# A minibinder against a four-helix bundle copper-binding protein from Flavobacteriaceae

Target sequence: MNHCNWCADACLEEDNVKDMVACIRVDKACATTCNSLAEILATNYKNVQGLVDYCLKICKECGDECEKWPSDHCKKCAKACRELEDALKKFRA

Starting binder sequence: SSSEVAALEIAALTVSFGHSKSKNLADKAIKALKDVAESNSELQEIYEEYFGEEELEEEELEEKIIEAAEKFVKILENQ

The two are predicted to dock like this:
Amino acid sequence: MNHCNWCADACLEEDNVKDMVACIRVDKACATTCNSLAEILATNYKNVQGLVDYCLKICKECGDECEKWPSDHCKKCAKACRELEDALKKFRA
Amino acid sequence: SSSEVAALEIAALTVSFGHSKSKNLADKAIKALKDVAESNSELQEIYEEYFGEEELEEEELEEKIIEAAEKFVKILENQ
Repeated sequence: MNHCNWCADACLEEDNVKDMVACIRVDKACATTCNSLAEILATNYKNVQGLVDYCLKICKECGDECEKWPSDHCKKCAKACRELEDALKKFRA
Repeated sequence: SSSEVAALEIAALTVSFGHSKSKNLADKAIKALKDVAESNSELQEIYEEYFGEEELEEEELEEKIIEAAEKFVKILENQ
């Protein structure tokens, strides 16, 4: 599939390669987890609490990583992560 | 509630799309917005504002999906 995220692509800079690898890994984990949650929800399968809990954790981490970078793409991704965090918390409540 | 599930699905697809730039994920997000909008006239109006006329350029697609999803989630969470 895609090896690069829009946020990860924007963060490729010469002096930040190690930080970029960490960001890329978190972005990929978040993207895959969020896609999995969406696909399961679309089938109306209801036993999702464990995935919701993990999605909340990775989504918070991903939002924190995206906010480290000044690009508009990273800011938009962080905003989407924060909105998903809120939706996950409401769903759990 | 089905509204809370729909809101969660849309928010999750938006995050997934925002990180991957996948055409497949963009298509999935737009399809989900369309399906949810079919039973809600307020959401249908928003859907048509963002996606109604023409094929979208890749440059505009991220912003439009994120903005439309924000509006959808807010409305769905208030039902």

All structures and binding outcomes described here were computed from modeled complexes, not measured.

## Helix 1 and its flanking contacts

The first mutant combined E9D, L13F and E63K, and was predicted to underperform the baseline, the starting design, by a wide margin. Binder E9 had rested against target A38, L41 and A42, and binder L13 against A38, while E63 only grazed target K76. The mutant could not be placed reliably on the target, and no single replacement could be blamed.

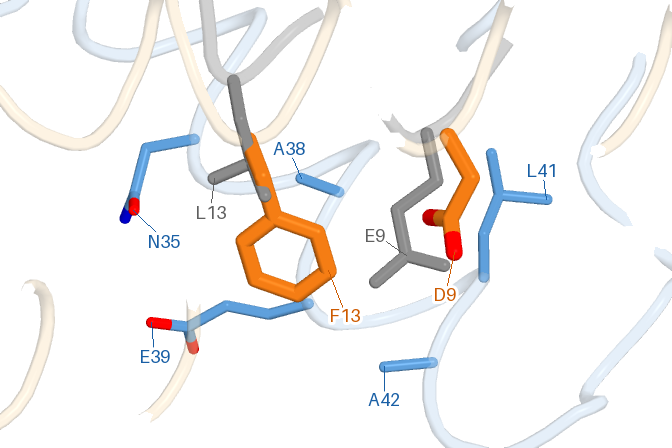
E9D and L13F near target A38, L41 and A42, with old side chains gray, new ones orange and target residues blue. Here and below, any dashes link polar atoms that lie close in one sampled model; the text follows the consensus of the predictions, so the two can differ.

The replacement K21L loosened the binder's predicted hold. K21, in a binder loop, had lain against target H73, and without it the binding geometry became uncertain. A flexible, polar side chain may suit this site better than a branched hydrocarbon.

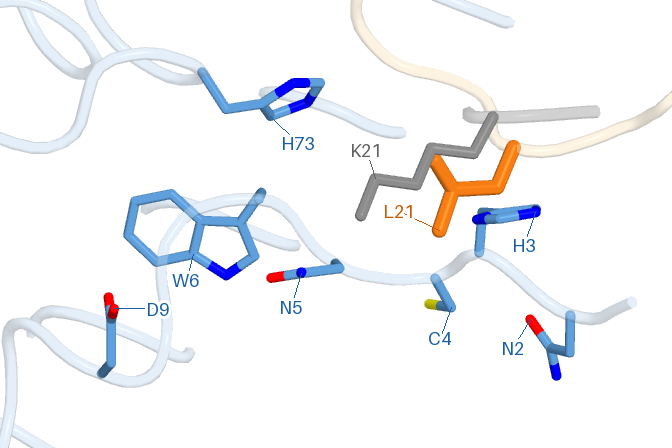
K21L near target W6 and H73.

With L8T and E63R in place, the binder appeared to fall far short of the baseline. Binder L8 had occupied a hydrophobic patch formed by target L37, L41, A87, L88 and F91. No dependable complex emerged, perhaps because threonine brought a hydroxyl into that patch, although E63R also put a positive charge near target K76.

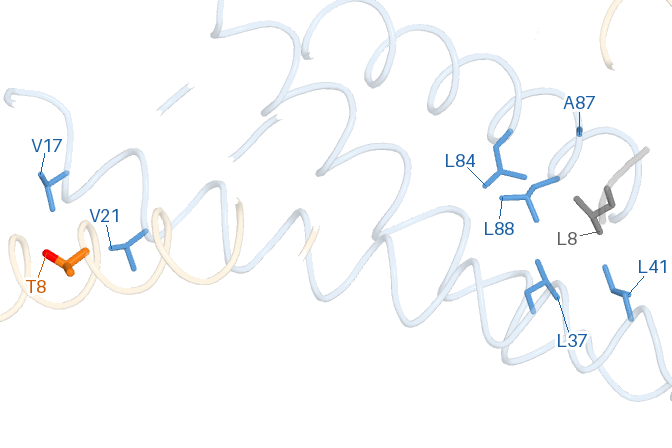
L8T overlaid on the baseline pose, near target L37, L41, A87 and L88.

For S16F with E70R, predicted affinity was far lower. Binder S16 had hydrogen-bonded to the backbone of target A31 and nestled against A31, C34 and N35, while binder E70 formed a salt bridge with target K79. Phenylalanine cannot make that hydrogen bond and arginine would repel the lysine, so either could explain the unresolved pose.

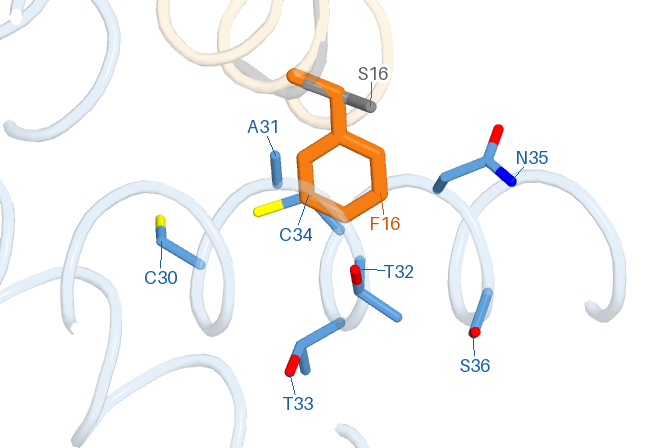
S16F overlaid on the baseline pose, near target A31, C34 and N35.

Once L8Q and E62P were introduced, the modeled interaction weakened sharply, leaving no trustworthy pose. Glutamine offered a polar amide to the target's hydrophobic patch. Proline removed the side chain that had hydrogen-bonded to target H73 and may also have distorted binder helix 4.

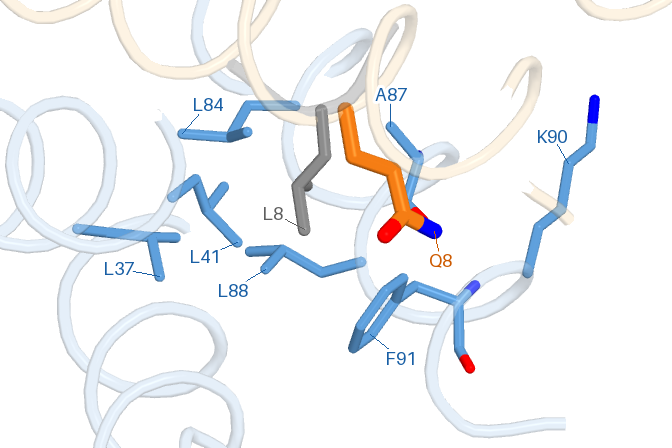
L8Q overlaid on the baseline pose, near target L37, L41, L88 and F91.

The mutant carrying K28Q and E77T was predicted to perform like the baseline. Binder K28 had made a hydrogen bond to target N35 and a salt bridge with E39, and binder E77 a salt bridge with target K90. The new side chains only brushed E39 and K90, and binder S16 lost its packing against A31. These salt bridges seemed dispensable, as exposed ones often are because water competes for the charges. The starting design remained the baseline.

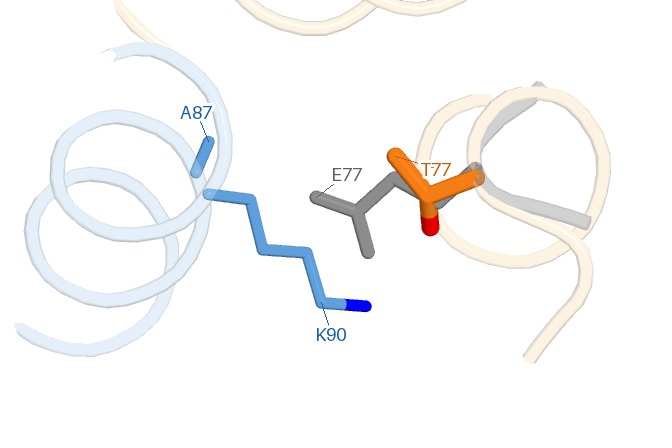
E77T near target A87 and K90.

## Around binder positions 12 to 19

The replacement H19I made the predicted hold far tighter. Binder H19, on helix 1, had contacted target D27, C30, A31 and C62, and isoleucine kept all but C62. Binder A12 also lost contact with target L84, and binder I66 with K76, so added contacts did not explain the gain. Plausibly, a compact hydrocarbon was easier to bury against cysteine and alanine than a polar ring. This mutant became the baseline.

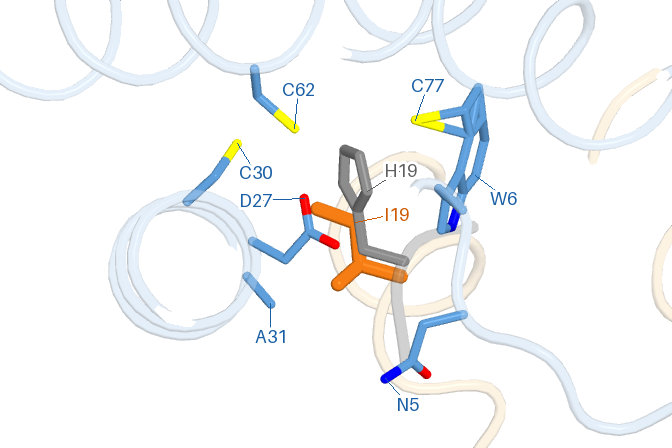
H19I near target D27, C30, A31 and C62.

With A12I in place, the binder appeared to do far worse than the new baseline. Binder A12 had sat against target C34, and isoleucine left the pose undefined. The helices probably approached too closely there to admit a branched side chain.

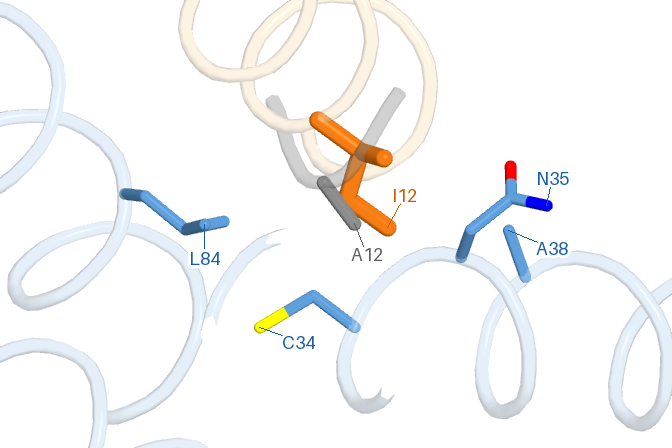
A12I near target C34, A38 and L84.

For I19W, computed affinity was far lower. The fit of binder I19 against target D27, C30 and A31 gave way to an uncertain arrangement. Hydrophobicity alone was evidently insufficient, and the broad indole ring was probably too large.

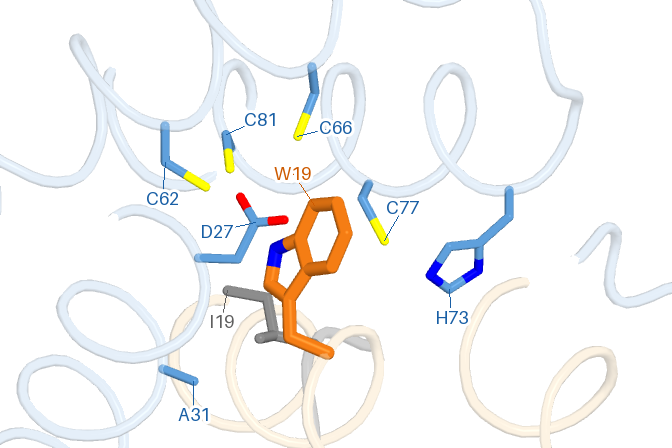
I19W near target D27, A31, C62 and C77.

Once A12E, E58D and E77R were introduced, the predicted interaction weakened greatly, with no credible pose. Binder E58 had made no lasting target contact. Glutamate at position 12 would press a charge against target C34, and arginine at 77 would face target K90 with like charge, but these effects were not separated.

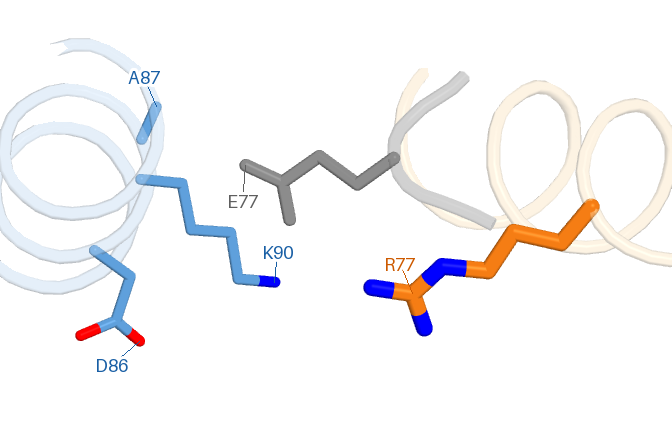
E77R overlaid on the baseline pose, near target D86, A87 and K90.

The G18I mutant was predicted to underperform the baseline badly. The backbone of binder G18 had hydrogen-bonded to target W6, and the mutant settled into no clear position. Adding a side chain may have disturbed the local fit, though the contacts did not establish why.

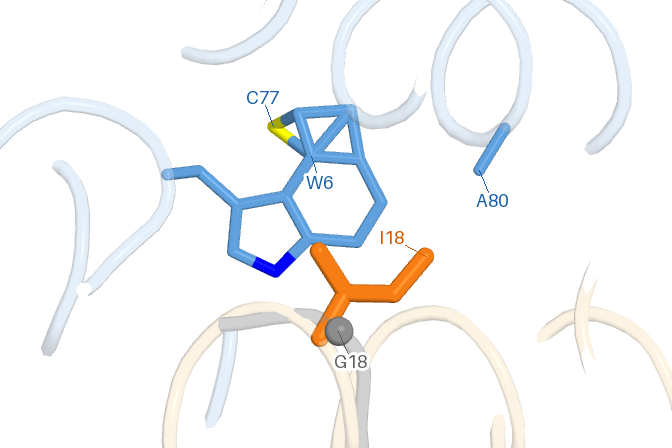
G18I overlaid on the baseline pose, near target W6, C77 and A80.

Together, L8Y, G18N and I19W left the modeled hold far looser and the pose unreliable. Tyrosine brought bulk and a hydroxyl to the target's hydrophobic patch, and asparagine added a side chain near target W6. Since I19W had been very costly alone, the result said little about its companions.

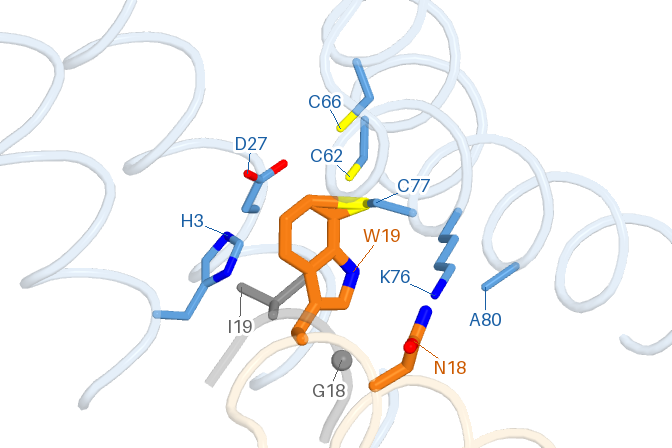
I19W and G18N near target D27, C62, K76 and C77.

With L13E, S16Q and E58L in place, the binder appeared much weaker than the baseline and could not be positioned with confidence. Glutamate replaced the leucine covering target A38, and glutamine may have been too long to reproduce serine's hydrogen bond to target A31. Binder E58 had no stable contact to lose.

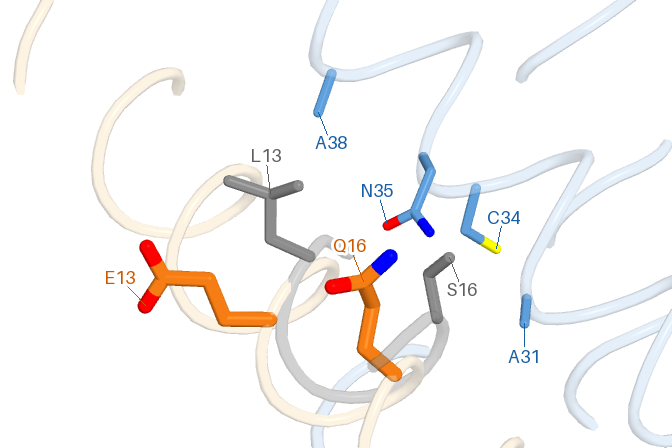
S16Q and L13E near target A31, C34, N35 and A38.

For A12G with E62N, predicted affinity was far lower, again without a convincing pose. Binder E62 no longer held a consistent target contact in this baseline, so suspicion fell on A12G, though it was not tested alone. Glycine removes the methyl group that met target C34 and tends to destabilize helices.

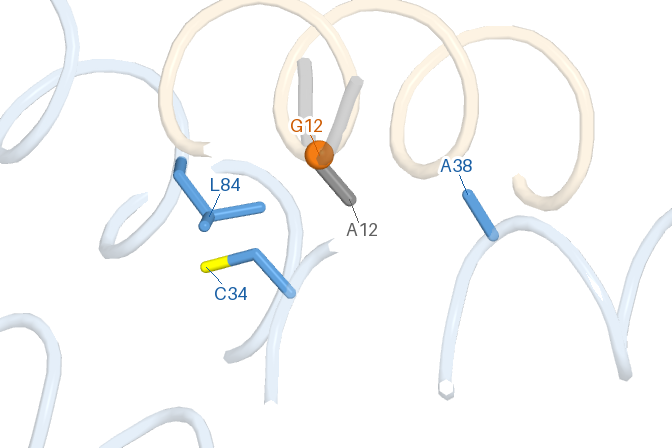
A12G overlaid on the baseline pose, near target C34, A38 and L84.

## The target's C-terminal helix and the L41 patch

Once L8M and G18L were introduced, the modeled interaction weakened markedly, and the pose was indeterminate. Methionine kept position 8 hydrophobic but was longer and more flexible than the leucine that had met target L41 and F91. Leucine at 18 added bulk near target W6, so the cause remained ambiguous.

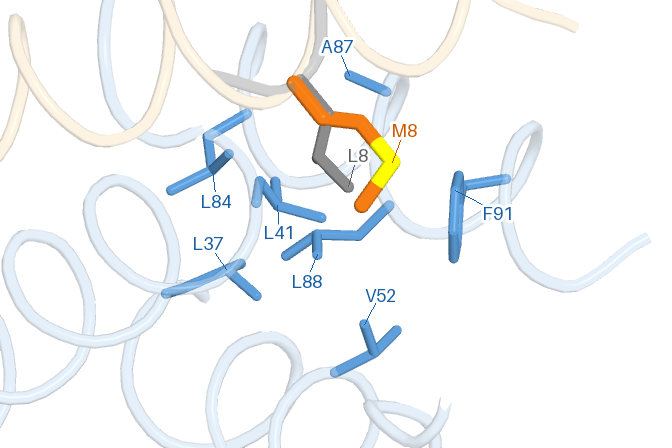
L8M overlaid on the baseline pose, near target L37, L41, L88 and F91.

The A11V mutant was predicted to underperform the baseline. Binder A11 had touched target L84, and valine reached A87 as well. Binder I19 gained target C77 and binder L25 gained N35, while binder V15 lost C81. Extra contacts did not mean a better design: valine may have nudged helix 1 out of position, and it favors helices less than alanine does.

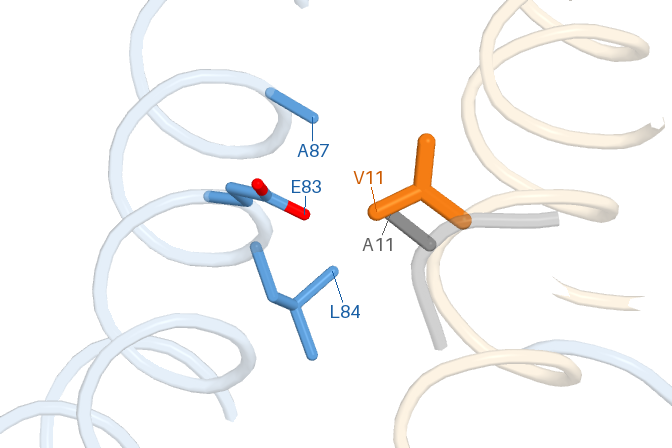
A11V near target E83, L84 and A87.

The pair V5R and G18I tightened the predicted hold. Binder V5 had simply leaned on target L41. Arginine kept that contact, reached F91, and hydrogen-bonded to the backbone of target I40, L41, T43 and Y45, where a helix ends and its exposed carbonyls suit a positive hydrogen-bond donor. Binder I18 lay against target K76 and C77 in place of glycine's bond to W6, while binder A12 regained L84 and I19 gained C77.

Because G18I alone had done so poorly on the same baseline, V5R accounted for the difference between those mutants, perhaps by anchoring helix 1. Whether I18 then helped or was merely tolerated remained unknown. Both replacements entered the baseline.

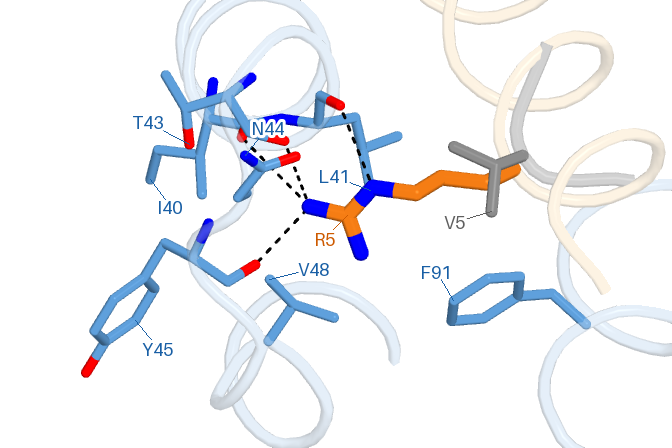
V5R near target I40, L41, T43, Y45 and F91.

With E4K, L8V and E77L in place, the binder appeared to outbind that baseline. Binder E4 had only skimmed target K90 and F91, whereas lysine lay against the F91 ring. V8 gave up target L37 but retained L41, A87, L88 and F91, and L77 traded the K90 salt bridge for nonpolar contact with A87 and K90. Binder R5 lost its bond to I40, and binder E9 its contact with L41. Better hydrophobic coverage of the target's last helix may explain the gain, but no replacement was isolated. All three were carried forward.

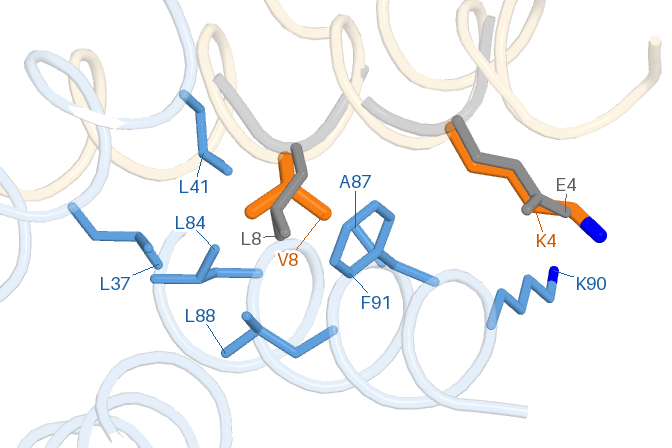
L8V and E4K near target L41, A87, L88 and F91.

For E70D, predicted affinity was similar to the baseline's. The shorter side chain, on binder helix 4, lost the salt bridge to target K79 and stayed near the like-charged E83. That bridge apparently contributed little, and E70 was retained.

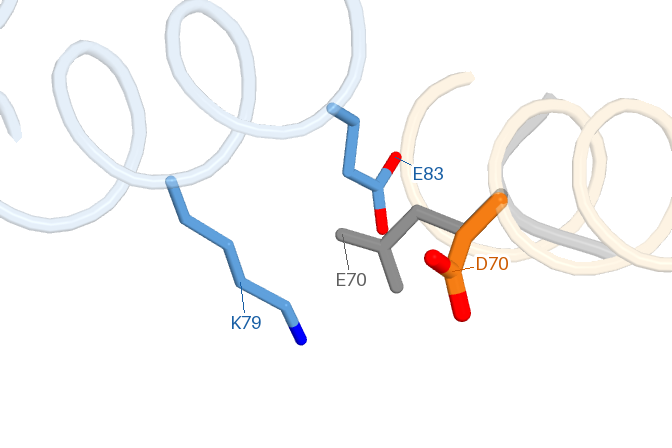
E70D near target K79 and E83.

## The interface as a whole

The best design carried E4K, V5R, L8V, G18I, H19I and E77L. It was predicted to bind far better than the starting design, with a confidently modeled interface.

Final binder sequence: SSSKRAAVEIAALTVSFIISKSKNLADKAIKALKDVAESNSELQEIYEEYFGEEELEEEELEEKIIEAAEKFVKILLNQ

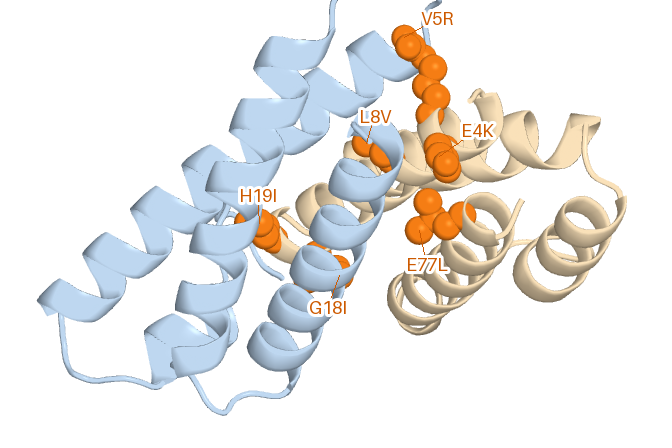
The final complex, with the target pale blue, the binder pale orange and the side chains that differ from the start as orange spheres.

The predictions favored an interface carried by binder helix 1. At one end, they favored arginine at position 5, bonding to the target backbone around L41 to Y45, and a branched aliphatic residue at 8, facing target L41, A87, L88 and F91. At the other, they favored isoleucine at 19 against target C30, A31 and C77, with the polar K21 beside target H73. Isoleucine at 18 was favorable only in a design that also had R5.

Between these ends, the best design kept alanines at 11 and 12, V15 against target C34 and L84, and S16 bonded to the A31 backbone. K4 and L77 covered the target's last helix, although their individual value was unresolved, and the salt bridges from binder positions 28, 70 and 77 appeared to matter little. The clearest things to avoid were larger side chains at 11 and 12, tryptophan at 19 and leucine at 21. Less certainly, since they were only tested in combination, the predictions also disfavored polar residues at 8, glycine at 12 and bulky residues at 16.